# Fitting a minibinder to the UPF0122 protein CJ205_06865

The surface this binder covers on CJ205_06865, a UPF0122 protein from Dolosicoccus paucivorans, has a mixed character. One helix offers a greasy patch of leucine, methionine and valine, followed by polar amide side chains. Nearby, a short loop and the helices flanking it carry a cluster of acidic residues.

The target sequence, which may be one domain of the protein: MKDSEVASVSLEKMVRLNQLYSFYASLLTDRQREIFRMYYAEDFSLGEIAETIGISRQGVRDSLKRSEEALEHYETHLQLSKRRSRRQMILSDMEDLITDDSPLYPLIKQLHQMDVE

The starting design, a 71-residue minibinder: SDYFSEEEREQLKAEFKEPLQILEDQKDNPRAQKQARRRQEYLEMFESGELSASAFEVLLNSTKMAVEALN

Computed backbone of the complex, before any changes:
Amino acid sequence: MKDSEVASVSLEKMVRLNQLYSFYASLLTDRQREIFRMYYAEDFSLGEIAETIGISRQGVRDSLKRSEEALEHYETHLQLSKRRSRRQMILSDMEDLITDDSPLYPLIKQLHQMDVE
Amino acid sequence: SDYFSEEEREQLKAEFKEPLQILEDQKDNPRAQKQARRRQEYLEMFESGELSASAFEVLLNSTKMAVEALN
Repeated sequence: MKDSEVASVSLEKMVRLNQLYSFYASLLTDRQREIFRMYYAEDFSLGEIAETIGISRQGVRDSLKRSEEALEHYETHLQLSKRRSRRQMILSDMEDLITDDSPLYPLIKQLHQMDVE
Repeated sequence: SDYFSEEEREQLKAEFKEPLQILEDQKDNPRAQKQARRRQEYLEMFESGELSASAFEVLLNSTKMAVEALN
């Protein structure tokens, strides 16, 4: 039970951070991106990253913390993730109001596609 | 709310299986095998409804990154 709750929160946090990374990765340093990917995408442990990169385990933890804080900071001010989510909701609602043969249908699909990239 | 139709959900599943299979095929790579096991869990959670389609899409992109990092 307790471990299950922690795993659920951890997965939710991992999903959110990967989501923010997709918007803001270019605003991180090369080293921050490398360490972030190793931990969150490639399932390296902190010790494995430290060994691979050649820094201390604390240095890896500090880099991840700085990256996480930066990603949340950018989202607080730019809201790209929140605005994309809101756009997708609106587009879904618009789709529900029309039929597939509406001249609006292909335009709505184009807007959906812009956010996939 | 989940903004994905049944057809879009099946498409996400199909797209997810491709990078997952690539990881599974890395039989001599213990990290890739660990990654594959974790991603198989995500697929099962999506199929059971424990994981939303939007969250699953994020994990698809993460899985593609893992594949890109292979050698």

The binder meets this surface mainly with its second and third helices. All structures here are computed rather than measured, as is every verdict on binding. Each step tries one or two swaps on the running best, and they are carried forward only if the prediction improves. Target residues are always identified as such; all others are the binder's.

## Leu51Ala and Ser62Gly

Is Leu51Ala with Ser62Gly an improvement or a regression over the starting design? A large predicted regression. Leu51, in a loop, grazes the target's Leu11, while alanine finds no lasting contact. Ser62, in helix 3, brushes the target's Asn18, Tyr40 and Ala41, and glycine reaches only the last of these. Glycine may also loosen the helix, though either swap could be responsible.

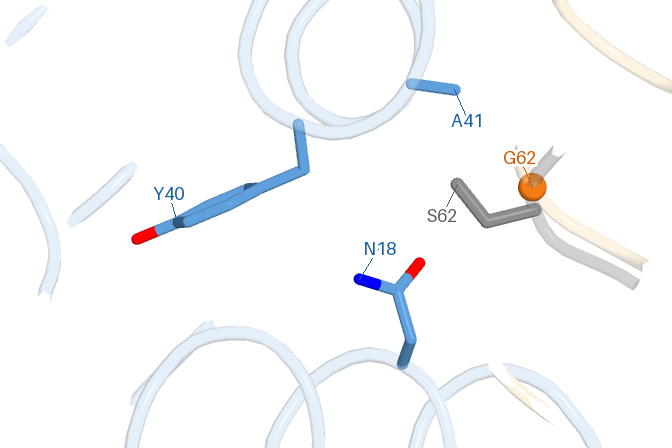
Ser62Gly, with the old side chain in gray, the new residue in orange, and the target's Asn18, Tyr40 and Ala41 in blue. Throughout, dashed lines are the polar contacts of just the one model drawn; the description keeps to bonds found in a majority of the models.

## Arg31Phe and Leu51Val

Would Arg31Phe with Leu51Val compromise the binder's hold? Yes, severely, according to the prediction. Arg31, in helix 2, lies against the target's Phe44 and forms a salt bridge with its Glu48, a pairing phenylalanine cannot make. The variant cannot be placed reliably on the target, so its contacts offer no way to divide the blame.

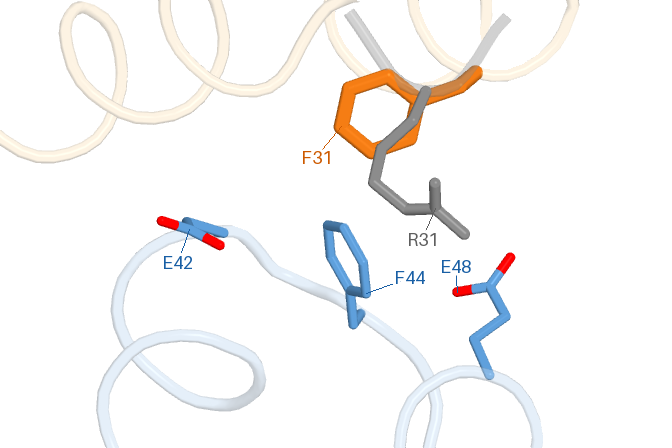
Arg31Phe beside the target's Glu42, Phe44 and Glu48.

## Arg31Glu

If you ordered the Arg31Glu variant, should you expect better or worse binding than the running best? Far worse; predicted binding drops sharply. Again, no trustworthy bound arrangement emerges. The swap puts a negative charge where arginine pairs with the target's Glu48, so attraction to this acidic region probably turns into repulsion.

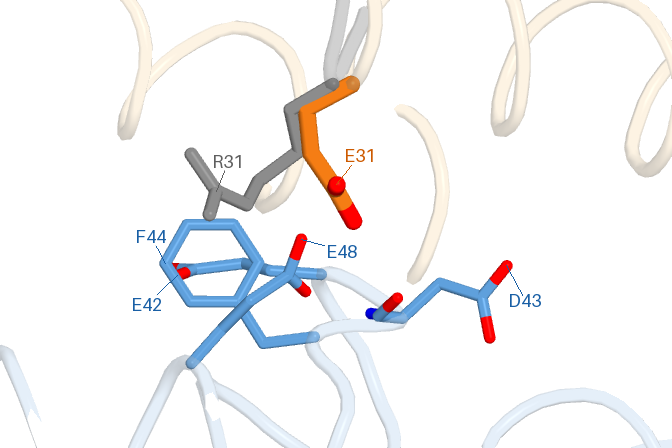
Arg31Glu with the target's Glu42, Asp43, Phe44 and Glu48.

## Ala69Tyr

Does Ala69Tyr give the target a stronger partner? No, a weaker one is predicted. Near the end of helix 3, Ala69 rests against the target's Glu42. Tyrosine keeps that contact and also reaches the target's Arg37, so the contacts alone do not explain the loss. The ring may simply be awkward to accommodate.

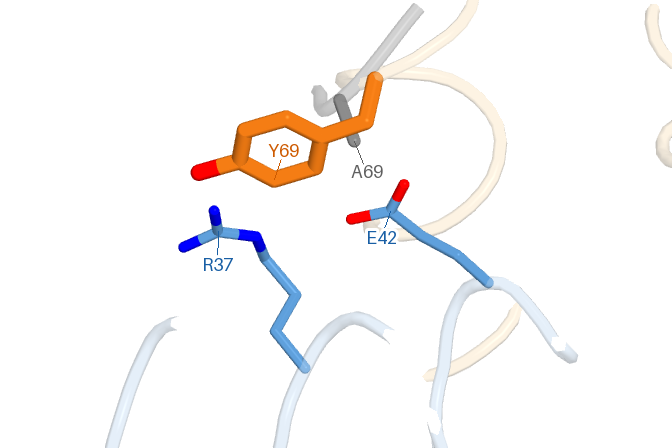
Ala69Tyr next to the target's Arg37 and Glu42.

## Arg31Ile and Leu51Phe

Are Arg31Ile and Leu51Phe together a gain or a loss for binding? A predicted loss. Isoleucine still meets the target's Phe44 but gives up the salt bridge to its Glu48, which Lys34 takes over. Phe51 settles against the target's Leu11, and Ser62 against its Ala41. A plausible reading is that these additions fall short of replacing the arginine.

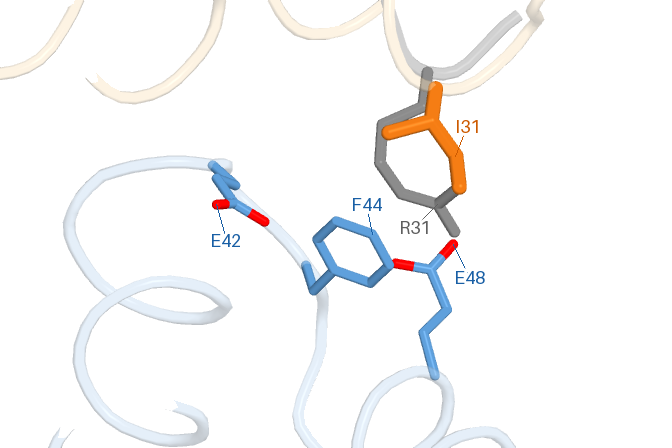
Arg31Ile alongside the target's Glu42, Phe44 and Glu48.

## Val58Pro

Is Val58Pro likely to loosen the binder's grip? Yes, the modelled grip weakens. Val58, in helix 3, nestles among the target's Val15, Asn18 and Gln19, and proline loses the hydrophobic contact with that valine. Proline also lacks the backbone NH needed for helical hydrogen bonding, so it may distort the helix.

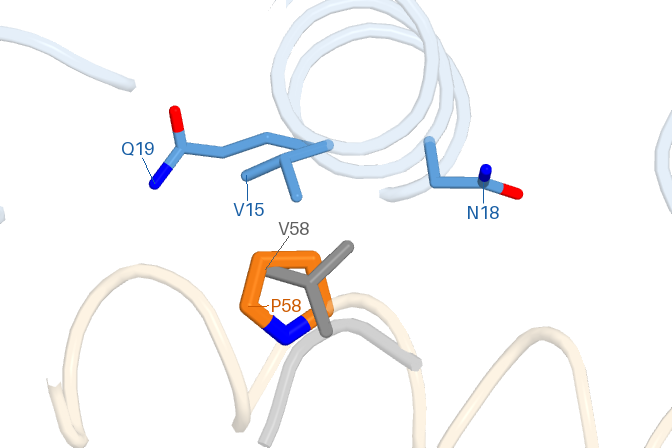
Val58Pro facing the target's Val15, Asn18 and Gln19.

## Ser62Tyr

Does the Ser62Tyr variant bind better or worse than the running best? Worse; computed binding falls. Where serine only skims the surface, tyrosine presses against the target's Met14, Asn18, Tyr40 and Ala41, and hydrogen bonds to the target backbone at Met14 and Asn18. Meanwhile, Met45 loses the target's Leu11. Making room for the ring may disturb the fit elsewhere.

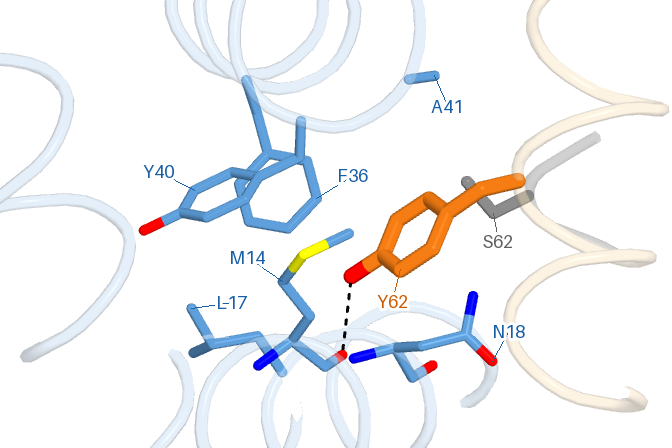
Ser62Tyr among the target's Met14, Leu17, Asn18, Phe36, Tyr40 and Ala41.

## Gln35Ile and Gln40Arg

Do Gln35Ile and Gln40Arg give the target a stronger partner? Yes, a stronger one is predicted, and both swaps join the running best. In helix 2, Gln35 lies against the target's Glu42 and Asp43 and hydrogen bonds to the backbone of the former. Isoleucine keeps the packing without the bond, and Tyr3 stops packing against the target's Ser92. Position 40 has no lasting contact either way.

These contacts do not explain the gain. Isoleucine may be cheaper to bury, or arginine's charge may suit the acidic surface from a distance.

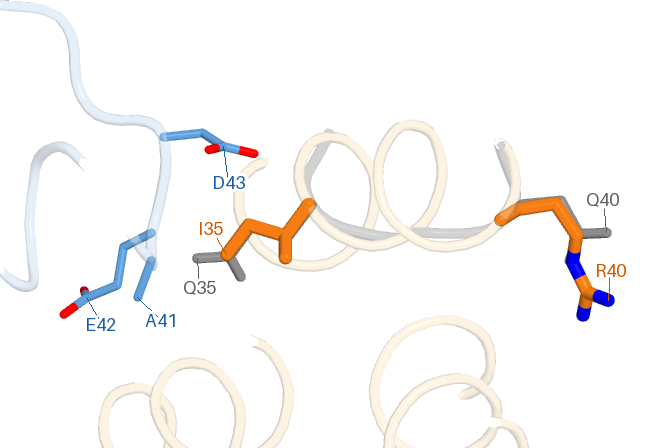
Gln35Ile and Gln40Arg with the target's Ala41, Glu42 and Asp43.

## Val58Gln

In terms of binding, is Val58Gln an improvement or a regression? A predicted regression. Glutamine stays against the target's Val15 and Gln19 but loses its Asn18. A compact, nonpolar valine probably fills this spot better than a long, flexible, polar side chain.

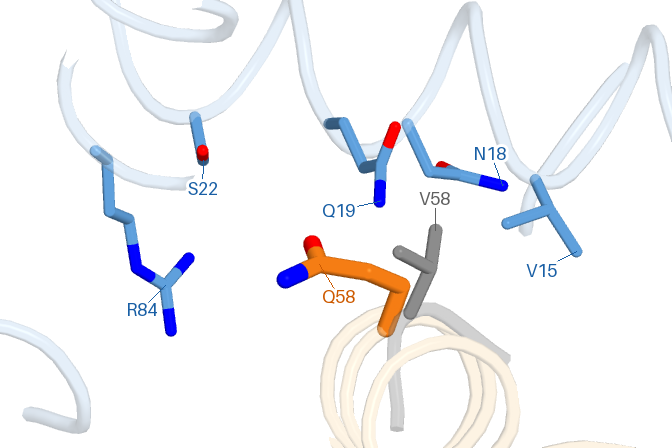
Val58Gln near the target's Val15, Asn18, Gln19, Ser22 and Arg84.

## Tyr3Trp and Leu59Val

Would Tyr3Trp with Leu59Val compromise the hold on the target? Yes, a weaker hold is expected. In the N-terminal loop, tryptophan retains the target's Met89 and a backbone hydrogen bond to its Ser92, but loses its Gln88. In helix 3, Leu59 covers the target's Leu11 and Val15, whereas valine merely grazes its Met14. Leu51 now leans on the target's Leu11, yet thinner packing at either swapped position could outweigh that.

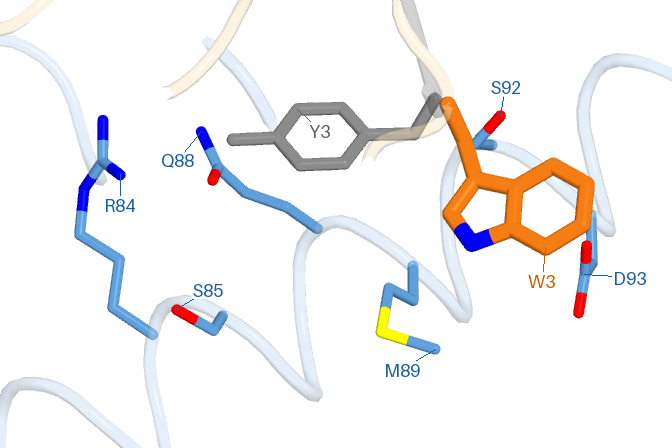
Tyr3Trp beside target residues including Gln88, Met89 and Ser92.

## Ala55Ile and Glu57Ala

Should a variant with Ala55Ile and Glu57Ala bind better or worse? Much worse, by the prediction. Both positions are in helix 3. Isoleucine touches the target's Val15 just as alanine does, while removing Glu57 ends a salt bridge with the target's Arg84. Ile35 also slips off the target's Asp43, and Met45 off its Leu11. The missing charge pair, the added bulk or both may shift the binder.

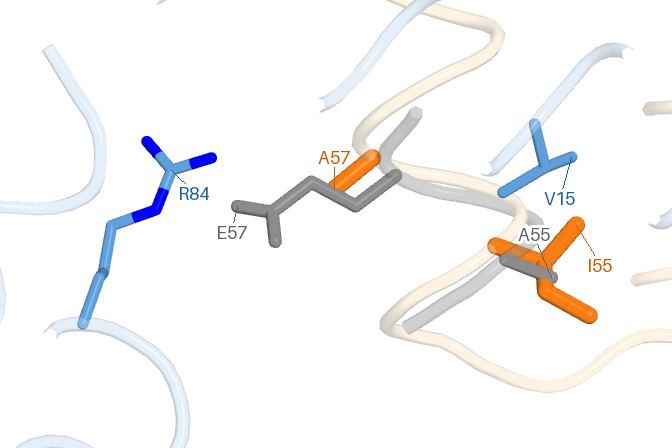
Ala55Ile and Glu57Ala with the target's Val15 and Arg84.

## Tyr42Phe and Asn71Gln

Do Tyr42Phe and Asn71Gln make a stronger partner than the running best? Yes, predicted binding rises, and both are kept. Tyr42, in helix 2, contacts the target's Leu11. Phenylalanine reaches the target's Met14 as well, and so now does Leu59. Dropping the hydroxyl plausibly suits this greasy patch. Terminal position 71 makes no stable contact before or after, though its share of the gain is not tested separately.

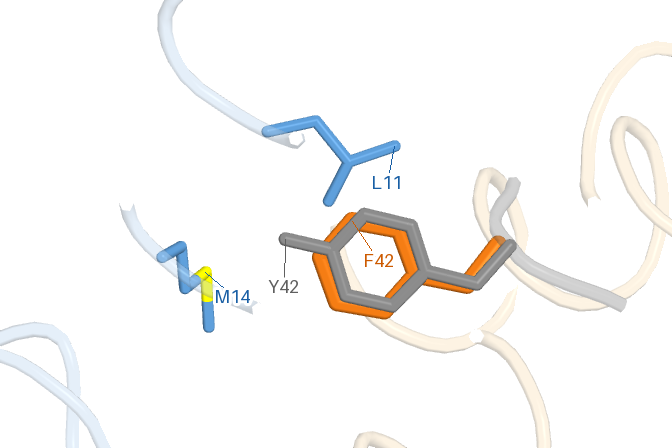
Tyr42Phe facing the target's Leu11 and Met14.

## Ser62Asn

Is Ser62Asn an improvement or a regression over the running best? A predicted improvement, and it is carried forward. Serine only brushes the target's Asn18 and Ala41. Asparagine sits against the target's Asn18, hydrogen bonds to it, and also bonds to the target backbone at Tyr40. Its amide seems long enough to bridge these polar groups without the bulk of tyrosine.

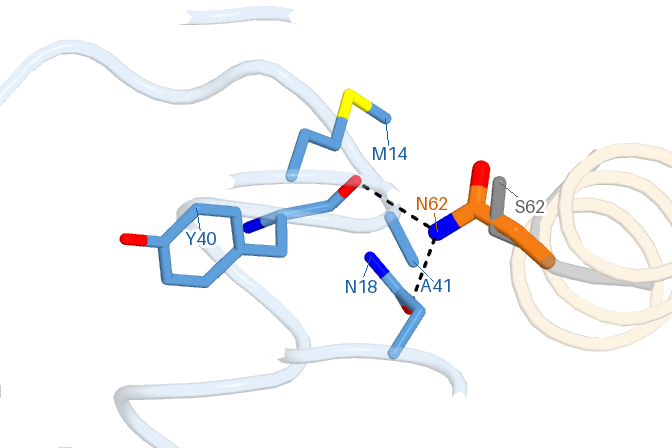
Ser62Asn among the target's Met14, Asn18, Tyr40 and Ala41.

## Ala14Glu and Ile35Ala

Are Ala14Glu and Ile35Ala likely to weaken the binder's hold? Yes, the computed hold loosens. Position 14, in helix 1, has no regular contact in either form. Ile35 lies across the target's Glu42 and Asp43, and alanine scarcely reaches the latter. Arg31 comes to rest against both, but it and Lys34 lose their hydrogen bonds to the target backbone at Asp43, and Leu59 leaves the target's Met14. Bulk at position 35 may help seat its neighbors.

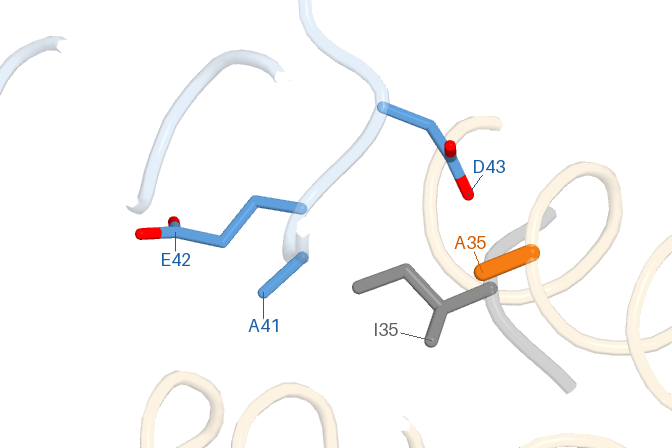
Ile35Ala next to the target's Ala41, Glu42 and Asp43.

## Ala55Lys and Asn62Val

If you ordered Ala55Lys with Asn62Val, would you expect better or worse binding? Worse; predicted binding drops. Lysine keeps the target's Val15 and adds a salt bridge to its Glu12. Valine touches the target's Met14, Asn18 and Ala41 but cannot make asparagine's hydrogen bonds. Arg39 also loses its bond to the target backbone at Tyr40, and Ala66 its contact with the target's Ala41. The lost hydrogen bonds are a likely cause, though lysine may contribute.

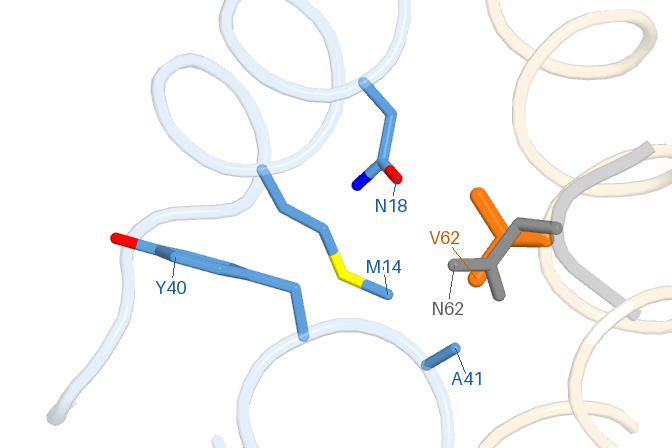
Asn62Val with the target's Met14, Asn18, Tyr40 and Ala41.

## Glu8Gln and Gln26Asn

Do Glu8Gln and Gln26Asn give the target a stronger partner? No, an equivalent one is predicted, so neither is kept. Glu8, in helix 1, forms a salt bridge with the target's Lys109 but also sits near its Glu95. Glutamine just skims the target's Lys109 and His112, and losing both an attraction and a repulsion may roughly cancel. Loop position 26 has no persistent contact either way.

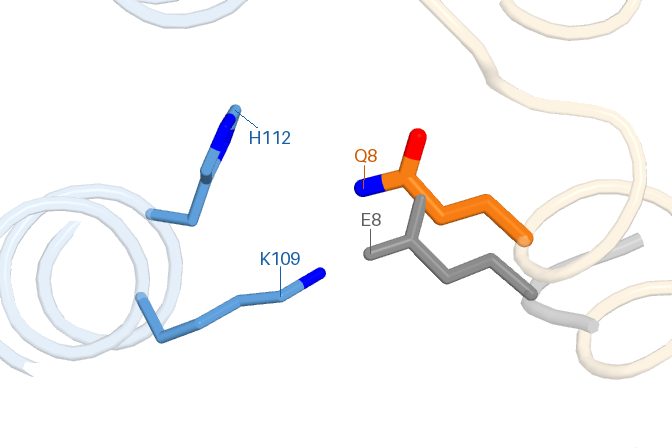
Glu8Gln near the target's Lys109 and His112.

## Glu8Asp and Ala55Asp

Is Glu8Asp with Ala55Asp an improvement or a regression? Neither; predicted binding is on par, and the running best stands. The shorter Asp8 loses the bridge to the target's Lys109, but also sits clear of its Glu95. Asp55 still meets the target's Val15, while Tyr3 parts from its Met89. The salt bridge at position 8 again looks dispensable.

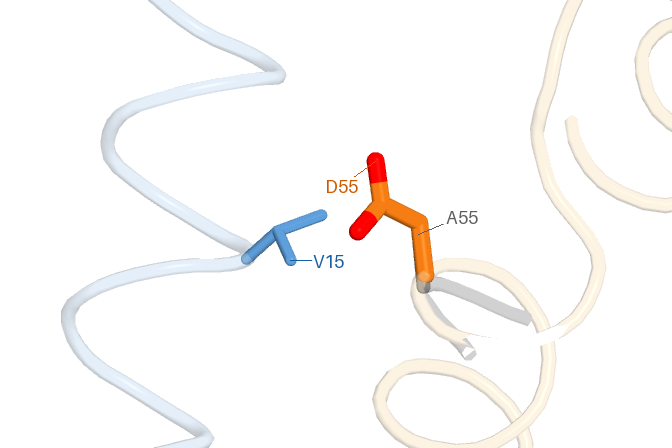
Ala55Asp beside the target's Val15.

## Arg31Gln and Leu59Ser

Would Arg31Gln with Leu59Ser compromise the binder's hold? Yes, the predicted loss is large. Glutamine keeps the target's Phe44 and hydrogen bonds to the target backbone at Glu42 and Asp43, but the salt bridge to its Glu48 is gone. Serine gives up leucine's contacts with the target's Leu11, Met14 and Val15.

Elsewhere, Phe42 loses the target's Met14, Met45 loses its Leu11, and the packing of Asn62 shifts from its Asn18 to its Ala41. Charge pairing and hydrophobic contact appear to suffer together.

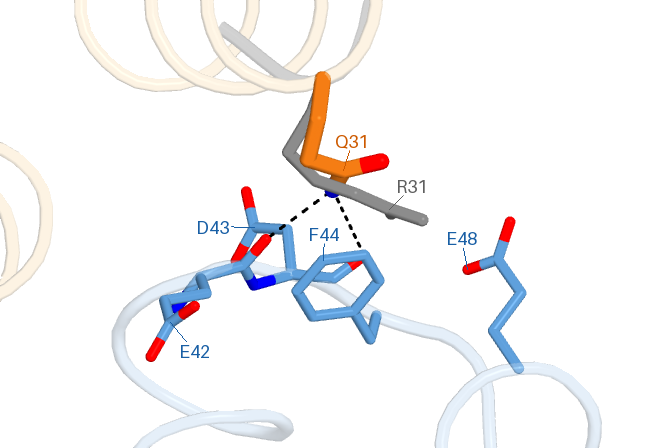
Arg31Gln alongside the target's Glu42, Asp43, Phe44 and Glu48.

## Glu68Asp

Does the Glu68Asp variant bind better or worse than the running best? Neither; it is predicted to be about the same and is not kept. This helix 3 position makes no lasting contact with either side chain, and its charge is unchanged, so the target probably sees little difference.

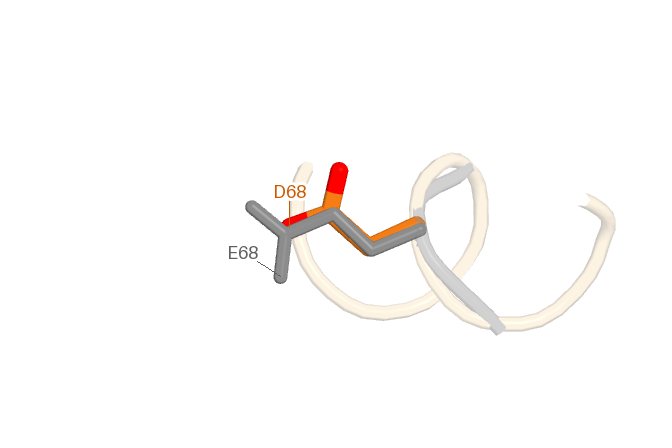
Glu68Asp, with no target residue close enough to be drawn.

## What this target wants from a binder

The best design overall carries Gln35Ile, Gln40Arg, Tyr42Phe, Ser62Asn and Asn71Gln. It is predicted to bind far better than the start, with a confidently modelled interface.

Its sequence: SDYFSEEEREQLKAEFKEPLQILEDQKDNPRAQKIARRRREFLEMFESGELSASAFEVLLNNTKMAVEALQ

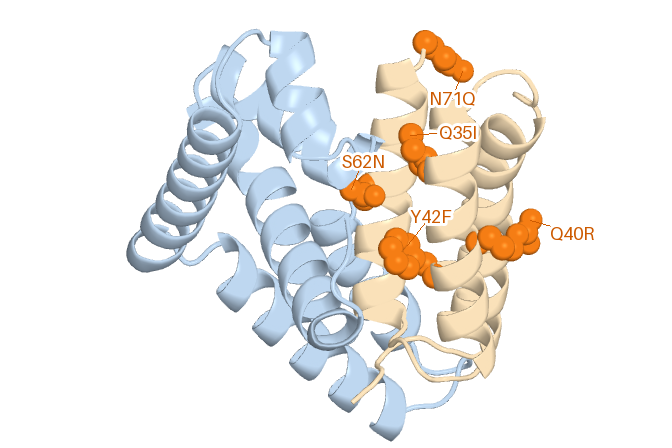
The whole final complex, with the target in pale blue, the binder in pale orange and the side chains that differ from the start as orange spheres.

At the acidic region, the predictions favor positive charge on helix 2. Arg31 pairs with the target's Glu48, and every variant replacing it fares worse. Arg38 and Arg39 pair with the target's Asp43, while Lys34 bonds to that residue's backbone. Isoleucine appears to suit position 35, although the evidence comes from paired swaps.

Over the target's Leu11, Met14 and Val15, they favor a nonpolar face made of Phe42, Met45, Ala55, Val58 and Leu59. At position 62 they favor a modest side chain that can hydrogen bond, and asparagine there is the only gain traced to a single swap. Glu57, opposite the target's Arg84, is probably worth keeping, whereas positions 8, 26 and 68 seem to tolerate conservative swaps.

The predictions argue against negative charge at 31, proline or glutamine at 58, tyrosine at 62 or 69 and, less directly, smaller side chains at 35 or 59. Extra contacts alone are a poor guide: the favored side chains fit their own spot while leaving the charge pairs and the nonpolar face in place.